Mutations in a nanobody designed against a DUF2164 domain-containing protein

The target is a DUF2164 domain-containing protein from Bacillota.

Target sequence: MKAIELGNELKQDAIGSIKRFFQQERDEELSDFQAATILEFILAELAPPIYNQALADAHTLMSKQIEELYGLQKYPRSSLERLKK

Starting nanobody, numbered sequentially along the chain: QVQLVESGGGSVQAGGSLRLSCAASGSLFSLDIMGWFRQAPGKEREGVAALLIRSGVIYYADSVKGRFTVSLDNAKNTVYLQMNSLKPEDTALYYCAAMTLISLIRNGNGPDSYWGQGTQVTVSA

Here is the predicted structure of the unmutated complex.
Amino acid sequence: MKAIELGNELKQDAIGSIKRFFQQERDEELSDFQAATILEFILAELAPPIYNQALADAHTLMSKQIEELYGLQKYPRSSLERLKK
Amino acid sequence: QVQLVESGGGSVQAGGSLRLSCAASGSLFSLDIMGWFRQAPGKEREGVAALLIRSGVIYYADSVKGRFTVSLDNAKNTVYLQMNSLKPEDTALYYCAAMTLISLIRNGNGPDSYWGQGTQVTVSA
């Protein structure tokens, strides 16, 4: 399975957030190495099911929009008369 | 339960190369990372590289990225650290370690952290 990757700016933001969490909630100063290793663990082991759920939700939304496009379909007059029955 | 034995340390001139080996005995199944740490005299121990055991993803400290490479031989249960373009600031006692993510957060202090005895790497100018 292809690993989920963050761009460098987002990755640094995530590392910073992890460091702030441990400083604020646990009064612990994490090194960049510790925080980045935690992030790689999250991306490798926790992120895939989250990513796949988001993909499934998007698929559902797009399928619904595609069905609504068919509601714009124009019917011949004879077909509309059959539906009135 | 898990035992780690490092080898391959030594002295080398700046610009040289060394390859460290870490042979593991016992099961690593319940652990999260296996990696290399180093400690220079008068400094705190620092992480060099971490291999995430289940995914195989490797993270490198910025100070060694591009110069050091980790590889794994599953058949021998051995992790290697290839160190190229060595600099005097790489001089340190190098440790192989395997641990849970929780133990990593606690700086390798915990019941689920396993450490080798260390192998000395000395890089002369």
């Amino acid at each position: 399975m292809k690993a989920i990757e963050l761009g460098n700016e987002l990755k640094q933001d995530a590392i910073g957030s992890i460091k702030r969490f441990f400083q604020q909630e646990r009064d612990e100063e994490l090194s960049d190495f510790q925080a980045a290793t935690i992030l790689e663990f999250i991306l490798a082991e926790l992120a895939p099911p989250i990513y796949n759920q988001a993909l499934a939700d998007a698929h559902t939304l797009m399928s619904k929009q595609i069905e609504e496009l068919y509601g714009l379909q124009k019917y011949p007059r004879s077909s509309l008369e059959r539906l009135k029955k | 339960q898990v035992q780690l034995v490092e080898s391959g340390g030594g002295s080398v001139q700046a610009g040289g190369s060394l390859r460290l080996s870490c042979a593991a005995s016992g099961s690593l199944f319940s652990l999260d990372i296996m990696g290399w740490f180093r400690q220079a005299p008068g400094k705190e121990r620092e992480g060099v590289a971490a291999l995430l055991i289940r995914s195989g993803v490797i993270y490198y400290a910025d100070s060694v990225k591009g110069r050091f490479t980790v590889s794994l031989d599953n058949a021998k249960n051995t992790v290697y650290l290839q160190m190229n373009s060595l600099k005097p600031e790489d001089t340190a006692l190098y440790y192989c370690a395997a641990m849970t993510l929780i133990s990593l957060i606690r700086n390798g202090n915990g019941p689920d952290s396993y450490w080798g005895q260390g192998t000395q790497v000395t890089v002369s100018a």

All structures and outcomes described here are computed, and none has been measured.

Trial 1 introduces S55L in CDR2 and N107Q in CDR3, and the variant is predicted to bind worse than the starting design. Originally, binder S55 only grazes target A44, while binder N107 hydrogen bonds to target Q34. The variant cannot be placed reliably on the target, so its contacts offer no explanation. The starting design is retained.

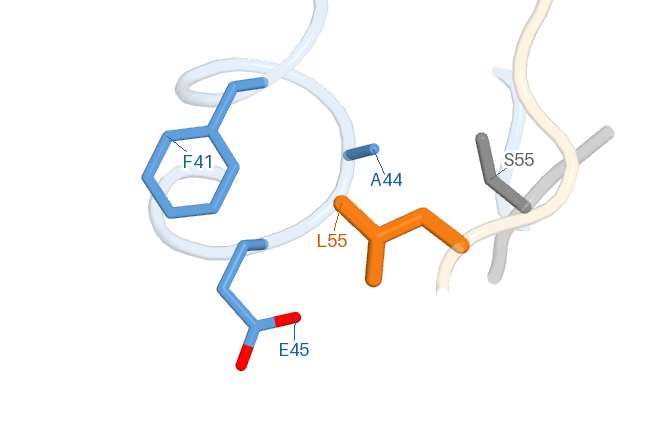
S55L near target F41, A44 and E45, with the old side chain in gray, the new one in orange and target residues in blue. Throughout, dashed lines are the polar contacts of just the one model drawn; the text counts only contacts that most of the models share.

Trial 2, with F29L in CDR1 and L104W in CDR3, comes out behind in the prediction and is dropped. Binder L104 lies against target Q34 and T37, and the larger tryptophan also reaches F33 and I38. However, binder F37 loses target F33, and binder N107 loses its hydrogen bond. Position 29 has no stable target contact in either form, so any effect there is probably indirect.

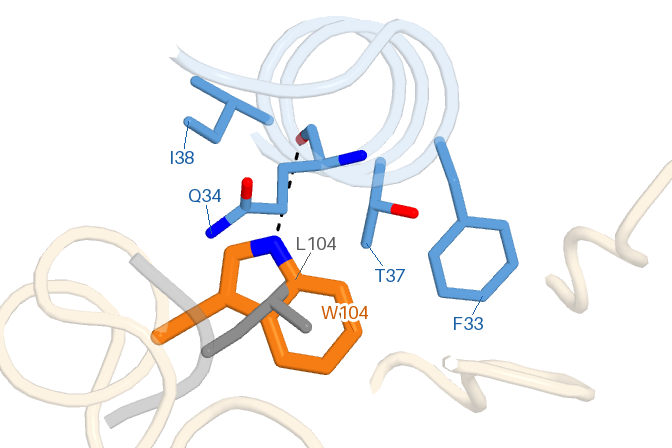
L104W with target F33, Q34, T37 and I38.

Trial 3 combines L101W and I102E in CDR3, and predicted affinity is essentially unchanged. Tryptophan keeps the leucine's contacts with target I38 and F41 and adds T37. Binder position 102, previously unengaged, forms a salt bridge with target R26 but approaches the like-charged E28. Losses elsewhere, including the salt bridge from binder R54 to target E45, may offset these gains. Neither mutation is kept.

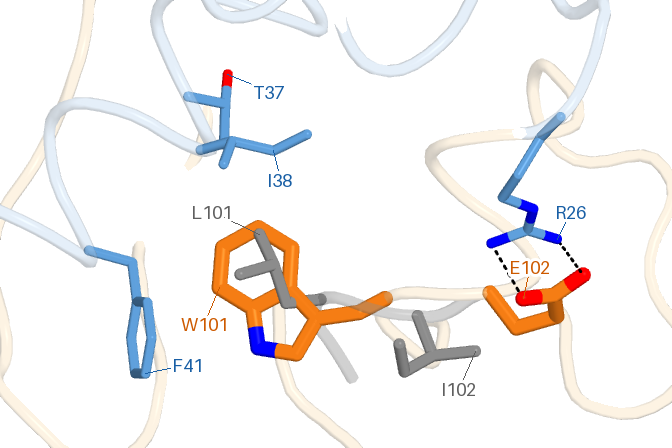
L101W and I102E with target R26, T37, I38 and F41.

In trial 4, V57H and Y59F in CDR2 have a roughly neutral predicted effect. Histidine adds a hydrogen bond to target E40, which valine only rests against. Binder residue 59, now without its hydroxyl, stays on target F33 and E40 and trades A36 for T37, while binder L52 loses target F41. The starting design remains the best design so far.

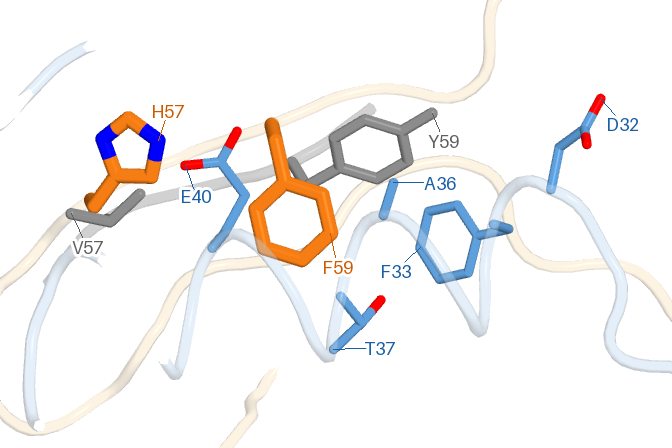
V57H and Y59F with target D32, F33, A36, T37 and E40.

Trial 5 pairs L101W with L104W, and predicted affinity rises. Compared with the leucines, binder W101 adds target T37 to I38 and F41, and binder W104 adds target F33 and a hydrogen bond to T37 while keeping Q34. The broad indole rings plausibly cover this largely nonpolar helical face more fully. Neither mutation brought a gain with its earlier partner, so they may cooperate, or those partners may have masked a benefit. Both are carried forward.

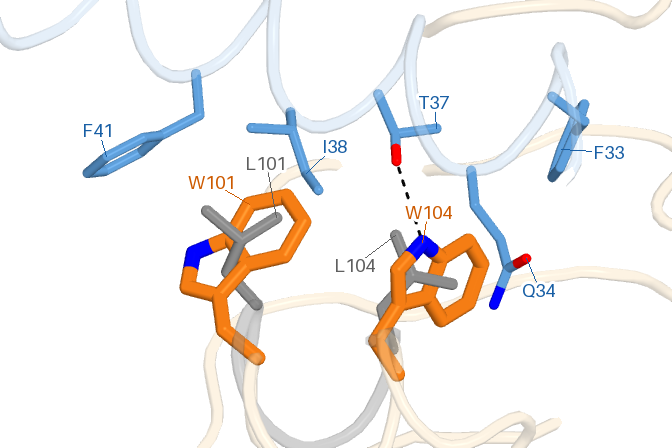
L101W and L104W with target F33, Q34, T37, I38 and F41.

Trial 6 adds I102E and R106K in CDR3 and is predicted to bind better. Glutamate forms a salt bridge with target R26, where isoleucine had no lasting contact. Binder K106 remains near the like-charged R26 and lacks the arginine's salt bridge to target E28. The new charge pair is a plausible source of the gain, although the mutations are not tested separately. This becomes the best design so far.

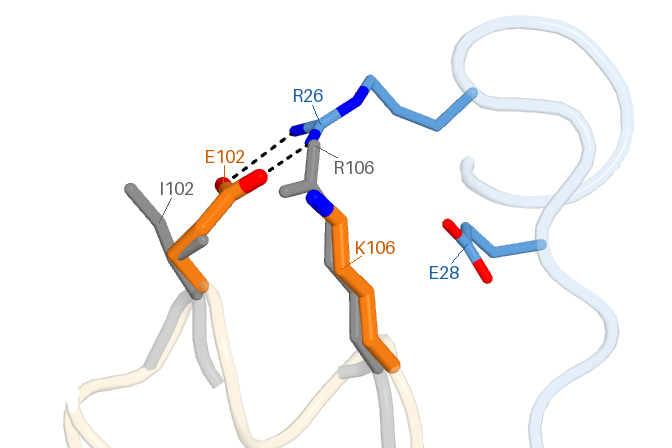
I102E and R106K with target R26 and E28.

With Y59F and I105H in trial 7, predicted affinity falls sharply. Binder F59 keeps the tyrosine's contacts. In CDR3, I105 rests on target F22 and L30, whereas histidine gives up L30 and hydrogen bonds to E28. The salt bridge from binder E102 to target R26 also disappears. A polar ring may suit this hydrophobic spot poorly, and the pair is discarded.

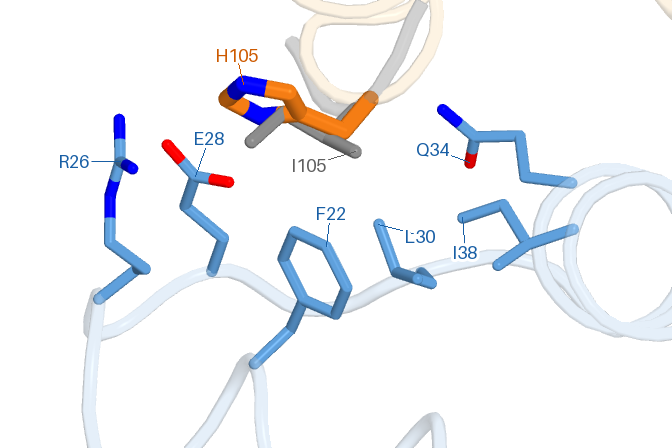
I105H with target F22, R26, E28, L30, Q34 and I38.

Trial 8 makes S55R, W101Y and E102S, and comes out far behind in the prediction. The mutations put a long cation near target A44 and E45, shrink the ring covering target T37, I38 and F41, and remove the charge paired with target R26. No reliable complex emerges to show which matters most, and none is kept.

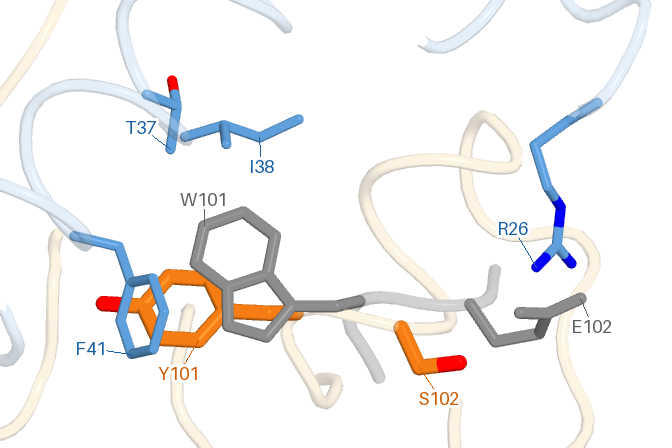
W101Y and E102S with target R26, T37, I38 and F41.

For Y59W and I105P in trial 9, the predicted effect is negative. Tryptophan reaches target K11 but loses the tyrosine's contact with T37, while proline preserves the isoleucine's contacts with target F22 and L30. Target T37 also loses its contact with binder I33 and its hydrogen bond to binder W104, suggesting a poorer fit around that residue. The variant is set aside.

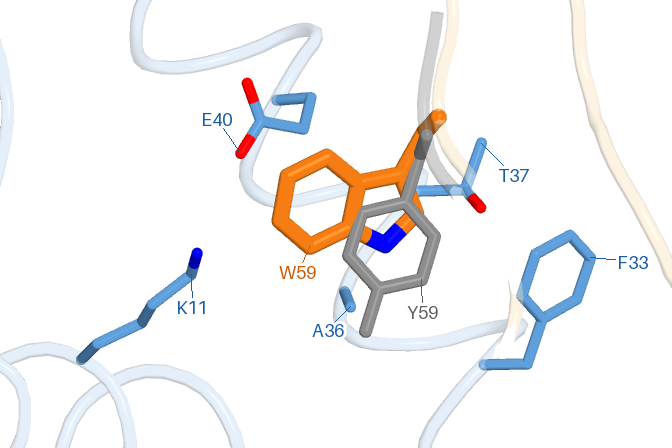
Y59W with target K11, F33, A36, T37 and E40.

Trial 10 brings I33L in CDR1 together with A50I and S55A in CDR2, and comes out about level in the prediction. Binder I50 extends from target F33 to T37, but binder residues 33 and 104 no longer lie against T37. Binder A55 sits more closely on target E45 than serine did. Contacts appear mainly to be redistributed, and the trial 6 design stays.

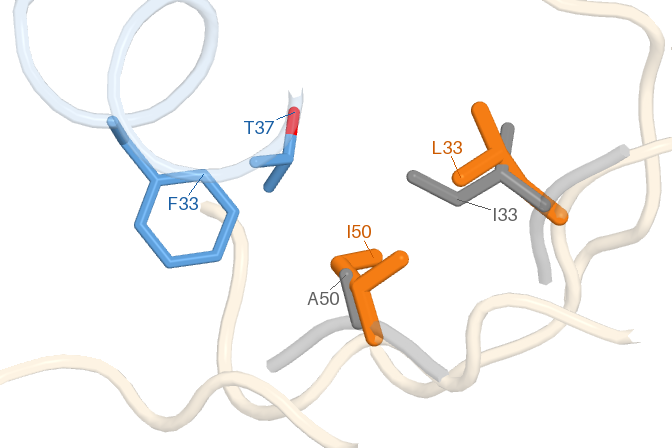
I33L and A50I with target F33 and T37.

Trial 11, with I33T, W104R and I105T, is predicted to bind far worse and is rejected. The original side chains cover target F22, L30, F33, Q34 and T37 between them. Polar or charged replacements probably match this surface poorly, although the variant yields no dependable binding geometry to confirm it.

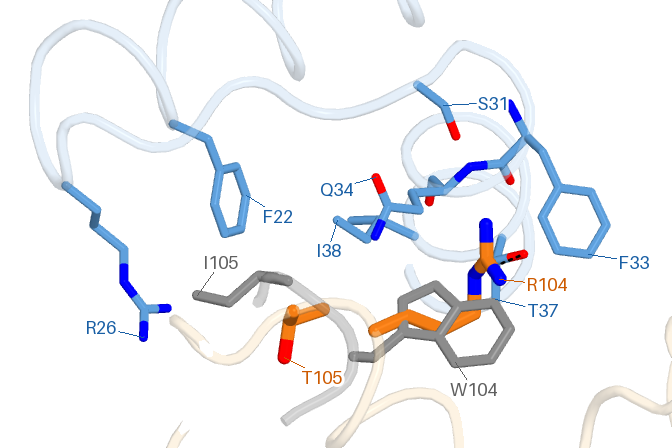
W104R and I105T with target F22, R26, S31, F33, Q34, T37 and I38.

Trial 12 makes S103A and W104L in CDR3, and predicted affinity falls. Binder position 103 has no persistent target contact before or after. Leucine keeps the backbone hydrogen bond to target Q34 but loses the tryptophan's contact with F33 and hydrogen bond to T37, which points to the smaller side chain as the likelier cause. Neither mutation is kept.

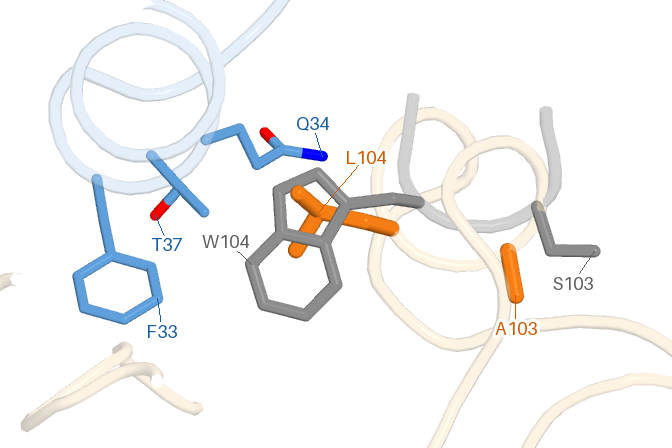
S103A and W104L with target F33, Q34 and T37.

Trial 13 applies W101L and W104L, and the predicted effect is negative. Binder L101 touches target F41 but not T37 or I38, and binder L104 again falls short of target F33. Binder E102 also loses its salt bridge to target R26, so the tryptophans may help position the loop as well as cover the helix. They stay in place.

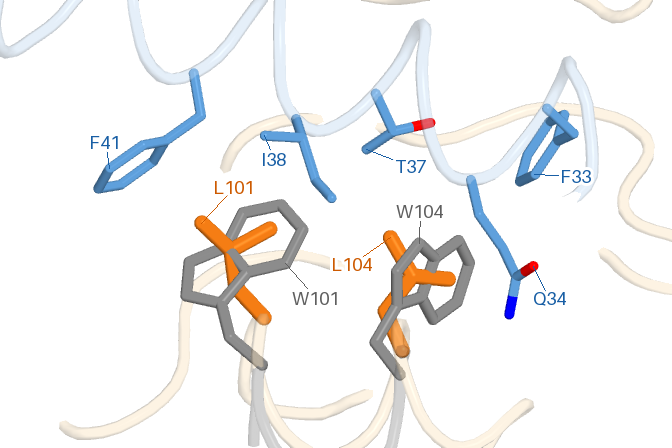
W101L and W104L with target F33, Q34, T37, I38 and F41.

In trial 14, I33R and L52M leave the design far behind in the prediction. Binder I33 had rested against target T37, and L52 in CDR2 against target E40 and F41. A long, charged arginine may be hard to accommodate here, but without a trustworthy model of the complex the cause remains open. Both are dropped.

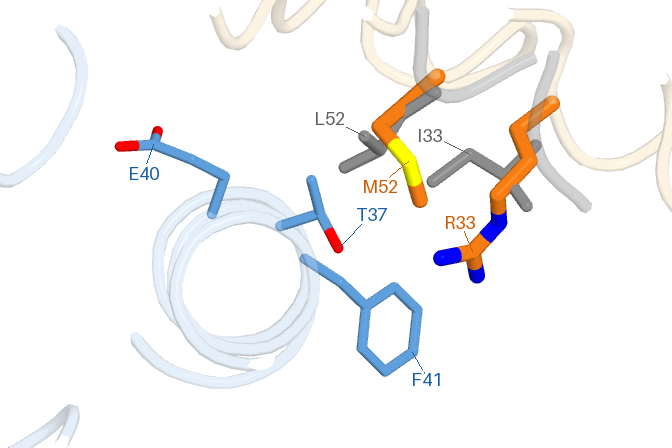
I33R and L52M, with the variant superimposed on the earlier design's pose, beside target T37, E40 and F41.

Trial 15 tests L52T and E102Q, and the variant is predicted to bind worse. The shorter threonine retains target F41 but loses E40, and neutral glutamine cannot form the salt bridge to target R26. Either loss could matter, and a new salt bridge from binder K106 to target E28 apparently does not compensate. The best design so far is unchanged.

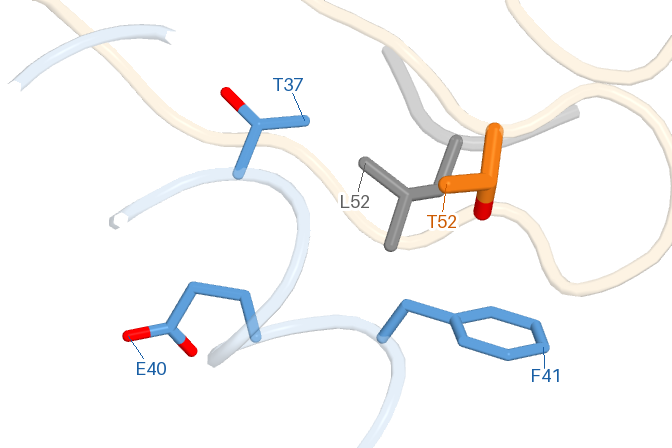
L52T with target T37, E40 and F41.

Trial 16 combines V57A and Y59S in CDR2 with S113A in CDR3, and comes out ahead in the prediction. Binder S59 gives up the tyrosine's contacts with target F33, A36 and E40 and hydrogen bonds to T37, as binder W104 releases its own bond to T37 and reaches target I38. Binder A57 only brushes target E40 and A44, and position 113 remains unengaged. Smaller CDR2 side chains may let the helix settle more favorably, though no single mutation can be credited. All three are carried forward.

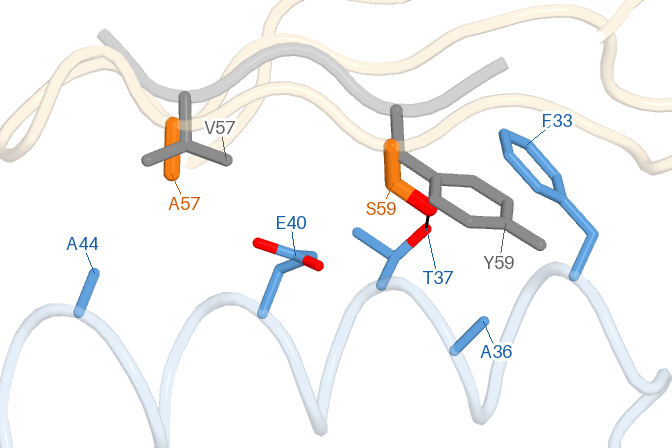
V57A and Y59S with target F33, A36, T37, E40 and A44.

Trial 17 introduces S55Q, I105K and N107Y, and predicted affinity falls. Binder Q55 adds target F41, A44 and a hydrogen bond to E45. Binder Y107 lies against target F33 and Q34 and hydrogen bonds to S31, where asparagine only skimmed Q34. Binder K105 pairs with target E28 but loses L30 and approaches the like-charged R26. Placing a charge at this hydrophobic spot may outweigh the added contacts, and the variant is not kept.

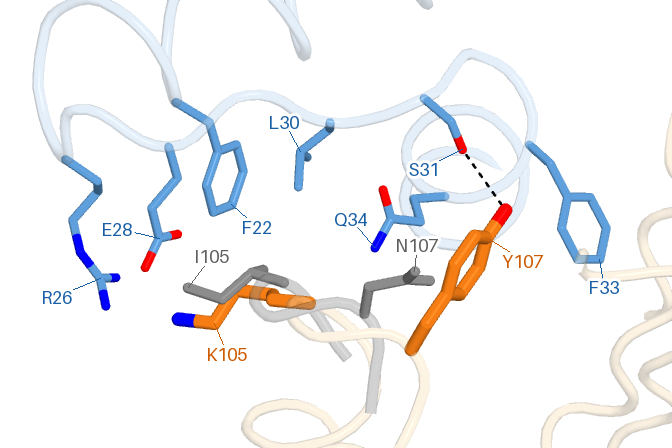
I105K and N107Y with target F22, R26, E28, L30, S31, F33 and Q34.

The best design overall comes from trial 16 and carries V57A, Y59S, L101W, I102E, L104W, R106K and S113A. It is predicted to bind far better than the starting design, and its interface is modelled with moderate confidence.

Final sequence: QVQLVESGGGSVQAGGSLRLSCAASGSLFSLDIMGWFRQAPGKEREGVAALLIRSGAISYADSVKGRFTVSLDNAKNTVYLQMNSLKPEDTALYYCAAMTWESWIKNGNGPDAYWGQGTQVTVSA

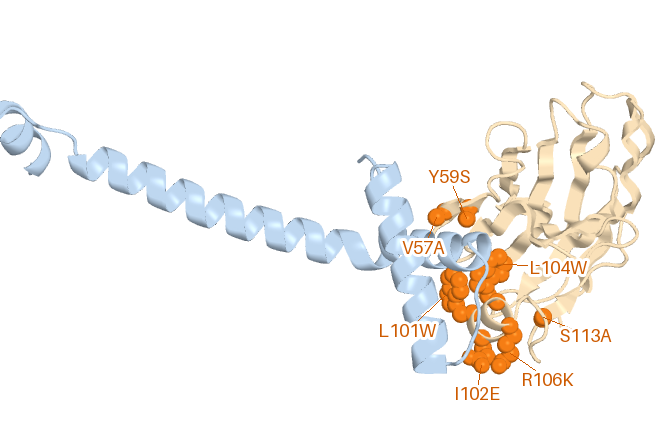
The whole final complex, with the target in pale blue, the binder in pale orange and side chains that differ from the start as orange spheres.

The predictions favor a binder that covers the target's helical face at F33, Q34, T37, I38 and F41 with tryptophans at both 101 and 104. Around this core, they favor an acidic binder residue at 102 opposite target R26, isoleucine at 105 against target F22 and L30, and leucine at 52 against target E40 and F41. Binder K106 pairs with target E28 in the final model. Small side chains suit binder positions 57 and 59, with serine at 59 offering a hydrogen bond to target T37.

Because every trial changes several residues, these preferences are inferences. The predictions disfavor shrinking the tryptophans, neutralizing binder E102, putting polar or charged residues at binder positions 33 and 105, and putting proline at 105. Extra contacts at the edge of the interface do not by themselves raise predicted affinity.